Q: The target is a GAD-related domain-containing protein from Gammaproteobacteria, possibly just one domain: MDEDFAFFLDNFGPAIERNLVPELSIARYKNKLPEQLLDYWSAYGWCGYAGGLLWTVNPHDYDHVLDQWLAATSIHKQDSYHVIARSAFGILYIWGENSGYCLTLNSYISR

The starting antibody Fv is: VH: QVQLQESGPGLVKPSETLSLTCSISGVSINDQQWSWIRQSPGKGLEWIGYIMLFGLTNYNPSLKSRLTISVDTSKNQFSLKITSVTAADTAVYYCASPDPLDLFGFAYWGQGTPVTVSS VL: EIVLTQSPATLSVSPGGRASLSCRASQSIGDMFSWYQQKPGQAPRLVIYGASNRATDISPRFSGSRSGTDFNLTISRMQSGDFAVYFCQQAGRGSRTFGQGTKLEIK

This is the structural model for those sequences.
Amino acid sequence: MDEDFAFFLDNFGPAIERNLVPELSIARYKNKLPEQLLDYWSAYGWCGYAGGLLWTVNPHDYDHVLDQWLAATSIHKQDSYHVIARSAFGILYIWGENSGYCLTLNSYISR
Amino acid sequence: QVQLQESGPGLVKPSETLSLTCSISGVSINDQQWSWIRQSPGKGLEWIGYIMLFGLTNYNPSLKSRLTISVDTSKNQFSLKITSVTAADTAVYYCASPDPLDLFGFAYWGQGTPVTVSS
Amino acid sequence: EIVLTQSPATLSVSPGGRASLSCRASQSIGDMFSWYQQKPGQAPRLVIYGASNRATDISPRFSGSRSGTDFNLTISRMQSGDFAVYFCQQAGRGSRTFGQGTKLEIK
Repeated sequence: MDEDFAFFLDNFGPAIERNLVPELSIARYKNKLPEQLLDYWSAYGWCGYAGGLLWTVNPHDYDHVLDQWLAATSIHKQDSYHVIARSAFGILYIWGENSGYCLTLNSYISR
Repeated sequence: QVQLQESGPGLVKPSETLSLTCSISGVSINDQQWSWIRQSPGKGLEWIGYIMLFGLTNYNPSLKSRLTISVDTSKNQFSLKITSVTAADTAVYYCASPDPLDLFGFAYWGQGTPVTVSS
Repeated sequence: EIVLTQSPATLSVSPGGRASLSCRASQSIGDMFSWYQQKPGQAPRLVIYGASNRATDISPRFSGSRSGTDFNLTISRMQSGDFAVYFCQQAGRGSRTFGQGTKLEIK
């Protein structure tokens, strides 16, 4: 286990309820998402962290939610966005390919 | 309300490691992106890098080889290390974060902590 | 590498007057752009985000706009608290860069 993963696990707790990530999904997001995130997918899958408070997800499962949100705003034309995580409380964490900026979206309240 | 506060030594010797910590209150460290920004007398504001969920980092390319930004979720803190410092690293160092709903700006700032690199 | 170039370096304006500050990006960044106000001894304060949206508690006397890669900050009816250094900042390419600043001083 390399030092970066050991430090990550010390801060975020062990991965739980792990789902294997298909090679096609990693290839789909190569050069669109951070290499660190894709490395976590390969090592631990889509899974829960922090005792189930935070989850990595298949971004494709959330493309519809993002499309609906983006249709209601003008911000979508500035970048390409992907959901990379969710919380136990319905918060979605969003990565912009060019901005590198993490957006959050409360799934209860869309804008 | 989100509050940020920097801490660390104000004086660092050349070739040593600069090490700073930012304490966060009012929000979980996992809920936002967290940046280090510095301001030098001659160079103005310079973004150092950010850390976010799952320890994902993005570093200013000009500093990347000397940087480590990390989190301690149990203390709700994040930190900065810059190795092999020179006089060019003398600056006021800020921790900062965007509002989660505002994509493009840093809405929250610490007070700033001056760091001098001197023999 | 996105370079932000602010002009002028210093701008003198009478109280009650109008200030216009310019920032030009070296590449297209859309609206991923912000303005900050900084007074001596203080951290920068967000004034405008998304090129044209006022931050919380910012007076409607402040207005931001974009034309292509040219960004402008206008301050109407200048008050004593508005004389400060102003920085622009971009977020459009995975990193962040700041302009060198414009000092807005009493004429």

How does it sit?

A: Structures and binding effects here are computed estimates, untested by experiment. Numbering is sequential along each chain; H: and L: mark the antibody's heavy and light chains, and unprefixed residues are the target's.

In CDR-H2, H:Phe54 nestles among Phe8, Tyr40, Tyr49, Leu54, Thr56 and Ala85, flanked by H:Leu53 and H:Leu56. CDR-H3 lies along Tyr101 and Thr104, while the light chain meets loops around Gln78 and Asn98.

Q: What does the first step, H:Pro100Tyr with L:Gly30His, do?

A: Predicted affinity decreases. Originally, the CDR-H3 proline rests on Thr104 and the CDR-L1 glycine grazes Gln78. The larger rings might crowd these spots, but no reliable pose emerges to show it.

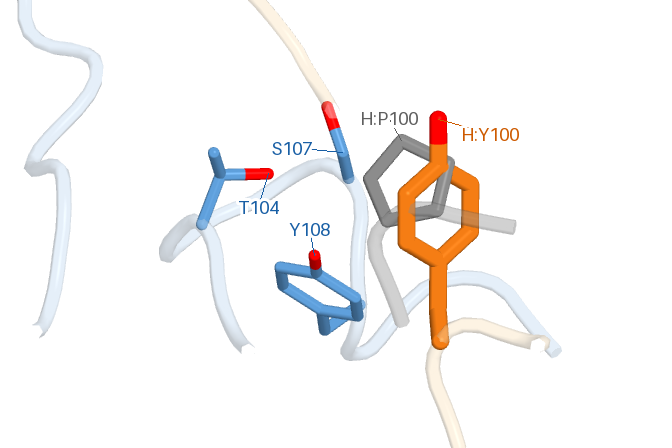
H:Pro100Tyr near Thr104, Ser107 and Tyr108, with the old side chain gray, the new orange and target residues blue. Each close-up shows one of several predicted models, with close polar atoms joined by dashes; the text counts only contacts that most of the models share.

Q: And H:Phe54Tyr with H:Asp99Ser?

A: The pair is computed to be unfavorable, and its placement is uncertain. H:Asp99 only brushes Tyr101, whereas H:Phe54 occupies a largely hydrophobic pocket. Burying a hydroxyl there may be costly, though neither replacement is isolated.

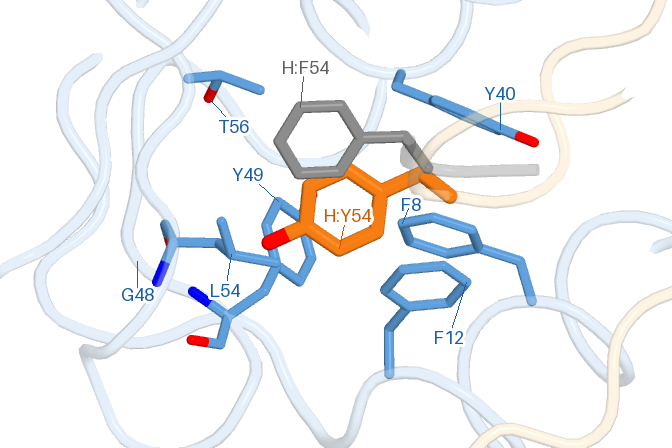
H:Phe54Tyr overlaid on the earlier pose, near Phe8, Tyr40 and Tyr49.

Q: What about H:Leu56Lys with L:Gly94Ser?

A: Predicted binding is weaker, with no dependable pose. The leucine lies against Pro34, Gln36 and Leu37, a mostly nonpolar patch that may resist a charge. Whether the glycine's backbone hydrogen bond with Asn98 survives is unknown.

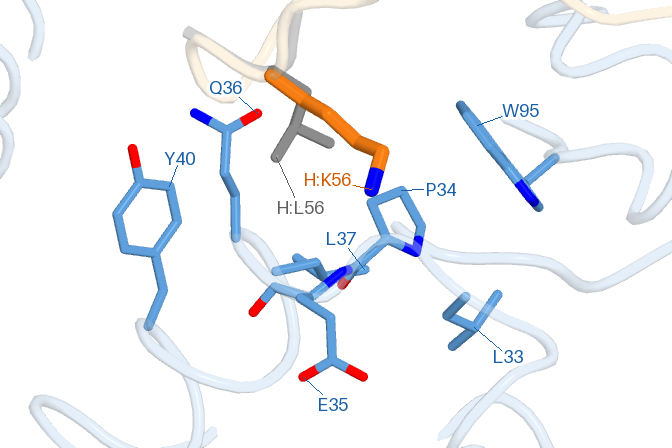
H:Leu56Lys overlaid on the earlier pose, near Pro34, Gln36 and Leu37.

Q: How does H:Leu53Asp with L:Arg96Lys fare?

A: It underperforms in silico and cannot be placed confidently. Aspartate plausibly suits the leucine's neighbors, Leu54 and Tyr93, poorly. Lysine might also miss the CDR-L3 arginine's hydrogen bond to the Ser99 backbone.

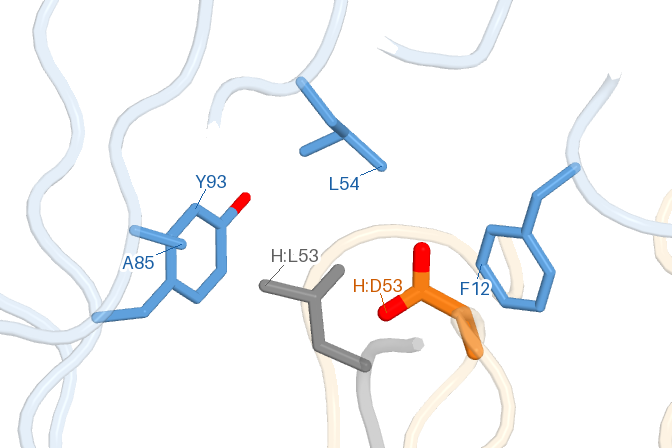
H:Leu53Asp overlaid on the earlier pose, near Leu54 and Tyr93.

Q: And H:Leu101Met with L:Arg93Leu?

A: Predicted affinity hardly moves, so the starting design stays. Methionine gives up the leucine's contact with Arg111, and L:Leu93 skims Asn98 just as arginine does. Both positions look peripheral.

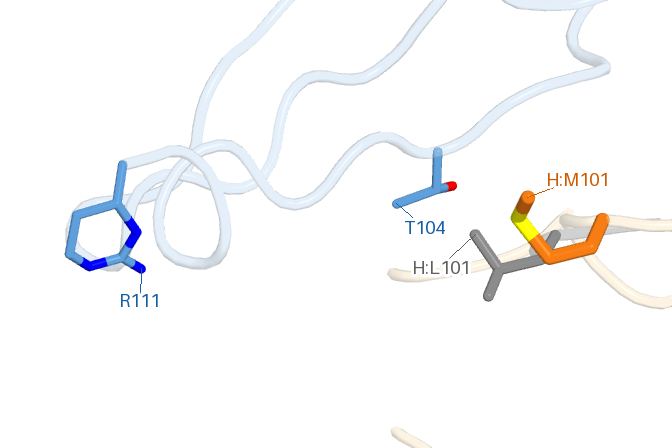
H:Leu101Met near Thr104 and Arg111.

Q: What comes of H:Leu53Val with H:Leu103Pro?

A: Predicted affinity increases, making this the best design so far. Valine keeps the hydrophobic contact with Leu54 and Tyr93. Proline retains Tyr101 but loses Ile75 and Leu103. The contacts don't explain the gain; proline may stiffen CDR-H3 helpfully.

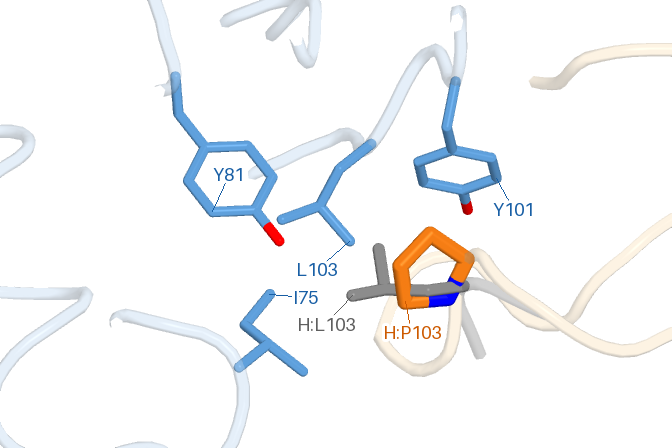
H:Leu103Pro near Ile75, Tyr101 and Leu103.

Q: From there, what about H:Pro98Met with H:Phe104Leu?

A: Computed binding is about the same, and neither is kept. Methionine takes over proline's contact with Tyr101. Leucine loses the ring's contacts with Gln78 and Ser99, and H:Asp31's hydrogen bond to Tyr93 disappears, at little apparent cost.

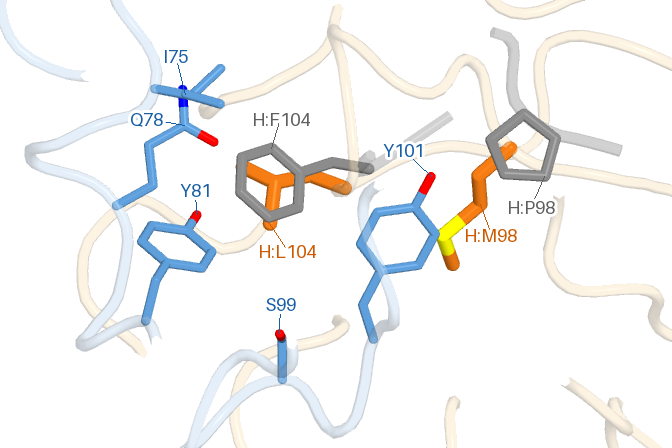
H:Phe104Leu and H:Pro98Met near Gln78, Ser99 and Tyr101.

Q: And H:Pro100Ser with L:Gly30Asp?

A: The pair is neutral in silico and is left out. Serine, like proline in this design, only grazes Leu103 and Thr104. Aspartate comes close to Lys77 and Gln78 without engaging them firmly.

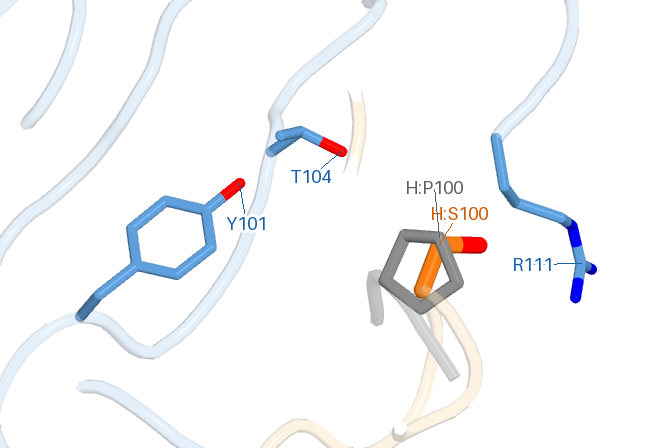
H:Pro100Ser near Tyr101, Thr104 and Arg111.

Q: What does H:Pro100Arg with H:Leu101Thr do?

A: Predicted binding is essentially unchanged, so neither carries forward. The arginine's backbone hydrogen-bonds to Thr104, but threonine makes no lasting contact and H:Phe104 leaves Gln78 and Ser99. Gains and losses may cancel.

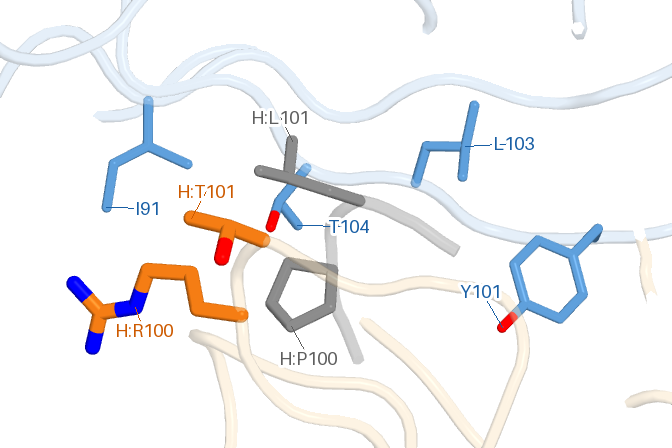
H:Pro100Arg and H:Leu101Thr near Leu103 and Thr104.

Q: And H:Leu101Ile alone?

A: It makes no appreciable difference to predicted affinity and is dropped. Leucine's faint contact with Leu103 and Thr104 vanishes, suggesting that this side chain contributes little.

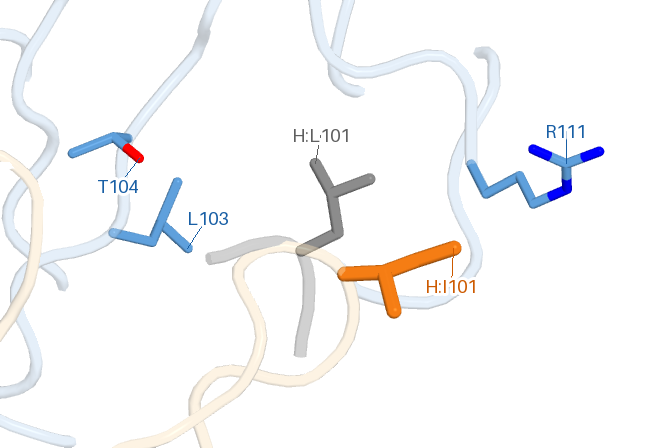
H:Leu101Ile near Leu103, Thr104 and Arg111.

Q: How about H:Phe54Gly with L:Met32Gln?

A: This is predicted to diminish binding sharply, and no trustworthy pose remains. Glycine would leave the hydrophobic pocket empty, a likely penalty. Swapping the methionine that rests on Asp79 and Ser99 for a polar amide may also contribute.

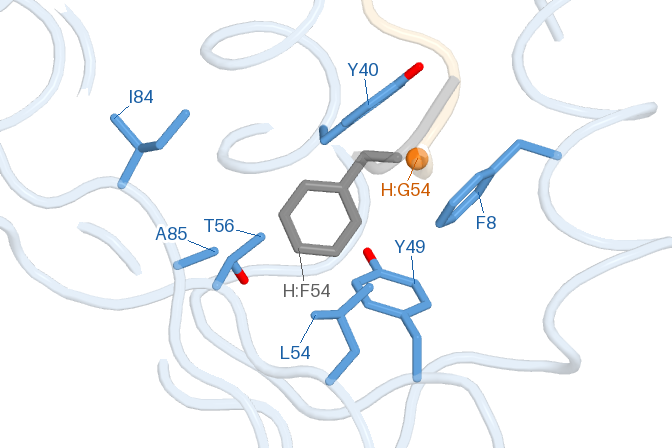
H:Phe54Gly overlaid on the earlier pose, near Phe8, Tyr40 and Tyr49.

Q: What happens with H:Asp99Arg and H:Pro100Asn?

A: Predicted binding is stronger, and both join the best design so far. Asparagine's amide hydrogen-bonds to the backbone of Thr104, a strand residue that proline only brushes. That may explain the gain. Neither H:Asp99 nor H:Arg99 holds a contact, though the charge reversal could matter.

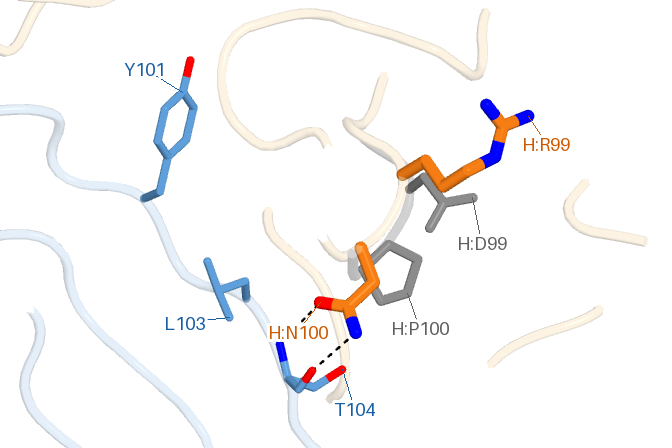
H:Pro100Asn and H:Asp99Arg near Tyr101, Leu103 and Thr104.

Q: And L:Gly94Arg alone?

A: It is predicted to boost binding greatly and is carried forward. Glycine offers just a backbone hydrogen bond with Asn98. Arginine bonds to the backbones of Lys32 and Glu97 and lies against Trp95. Its reach and multiple hydrogen-bond donors, both lacking in serine, probably let it bridge these two loops.

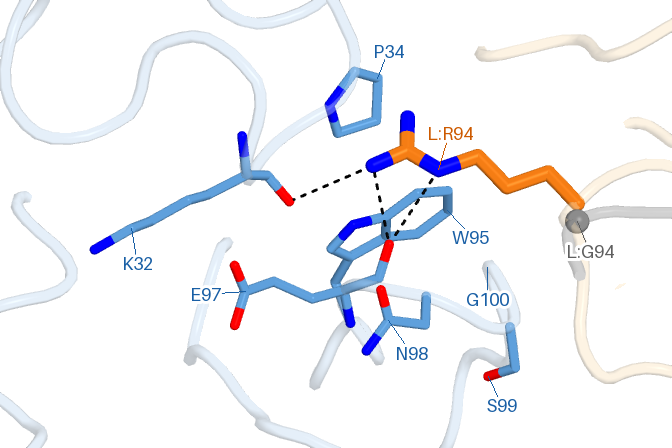
L:Gly94Arg near Lys32, Trp95 and Glu97.

Q: What about H:Thr57Ile with L:Met32Asn?

A: Predicted affinity decreases steeply, so both are discarded. Isoleucine keeps the backbone bond to Gln36 and still touches Asp4, but lacks the hydroxyl for threonine's hydrogen bond to it. The shorter asparagine trades methionine's packing on Gln78, Asp79 and Ser99 for a glancing touch on Gln78. Either loss could be responsible.

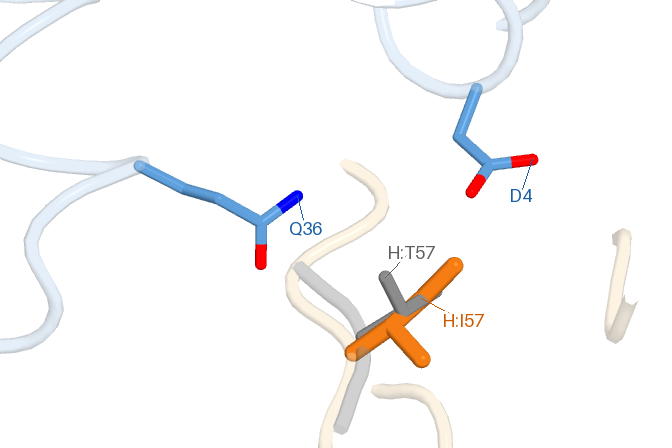
H:Thr57Ile near Asp4 and Gln36.

Q: And H:Asp31Leu?

A: Computed binding holds level, and aspartate stays. Leucine forfeits CDR-H1's side-chain hydrogen bond to Tyr93 and merely skims Ile91, Tyr93 and Thr104. The H:Asn30 backbone bonds to Tyr93 instead, perhaps compensating.

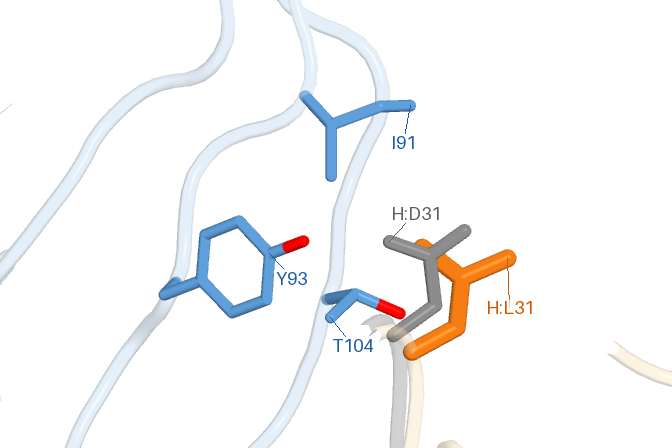
H:Asp31Leu near Ile91, Tyr93 and Thr104.

Q: How does H:Tyr50Asn with H:Met52Tyr do?

A: It underperforms in silico and is set aside. H:Tyr52 keeps Cys102, adds Ile84 and Tyr93, and bonds to the Leu103 backbone, but loses methionine's contact with Trp95. H:Asn50 loses tyrosine's light touch on Trp95 and Gly100, and H:Gln33's bond to Gly100 goes too. Those losses may outweigh the new contacts.

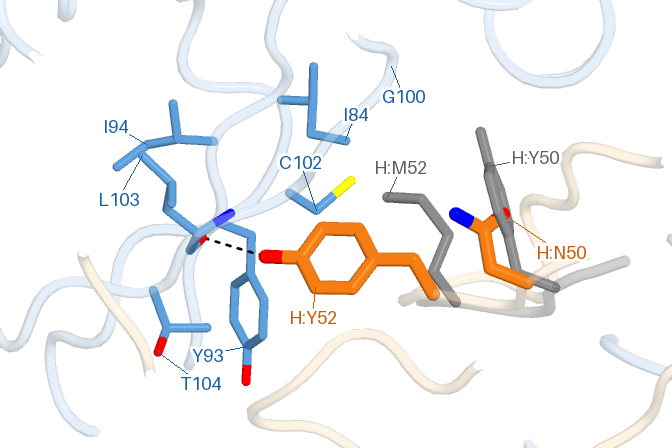
H:Met52Tyr and H:Tyr50Asn near Ile84, Tyr93, Cys102 and Leu103.

Q: And H:Phe54Leu with L:Gly30Lys?

A: The pair is computed to be favorable and is kept. Leucine retains Phe8, Tyr49, Leu54 and Thr56, exchanging Tyr40 and Ala85 for Phe5, so the pocket apparently needs no aromatic ring. Where glycine has no steady contact, lysine bonds to the Lys77 backbone and lies along Gln78. The credit cannot be divided.

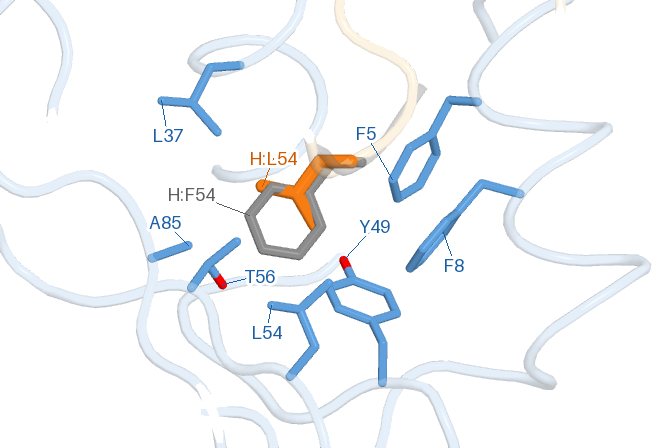
H:Phe54Leu near Phe5, Phe8, Tyr49 and Leu54.

Q: Which design is best overall?

A: That one, with far stronger predicted binding than the start and a confidently modeled interface. It carries H:Leu53Val, H:Phe54Leu, H:Asp99Arg, H:Pro100Asn, H:Leu103Pro, L:Gly30Lys and L:Gly94Arg.

Its sequence is: VH: QVQLQESGPGLVKPSETLSLTCSISGVSINDQQWSWIRQSPGKGLEWIGYIMVLGLTNYNPSLKSRLTISVDTSKNQFSLKITSVTAADTAVYYCASPRNLDPFGFAYWGQGTPVTVSS VL: EIVLTQSPATLSVSPGGRASLSCRASQSIKDMFSWYQQKPGQAPRLVIYGASNRATDISPRFSGSRSGTDFNLTISRMQSGDFAVYFCQQAGRRSRTFGQGTKLEIK

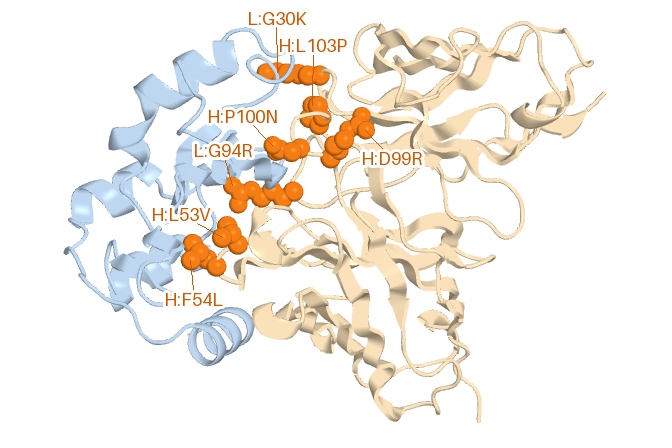
The final complex, with the target pale blue, the binder pale orange and side chains differing from the start as orange spheres.

Q: What does this target want from a binder?

A: The predictions favor a hydrophobic CDR-H2: H:Leu54 in the pocket by Phe8 and Tyr49, flanked by H:Met52, H:Val53 and H:Leu56. Around it, they favor side chains that hydrogen-bond to the target's backbone. L:Arg94 is the clearest case, with H:Asn100 and L:Lys30 supported only in pairs. H:Pro103 against Tyr101 also accompanies a predicted gain, while H:Leu101 tolerates substitution.

The predictions argue against emptying the pocket or adding a hydroxyl there, putting charges at H:Val53 or H:Leu56, removing H:Thr57's hydroxyl, and replacing L:Met32 with a polar amide. Each warning rests on paired replacements, so the individual causes remain inferences.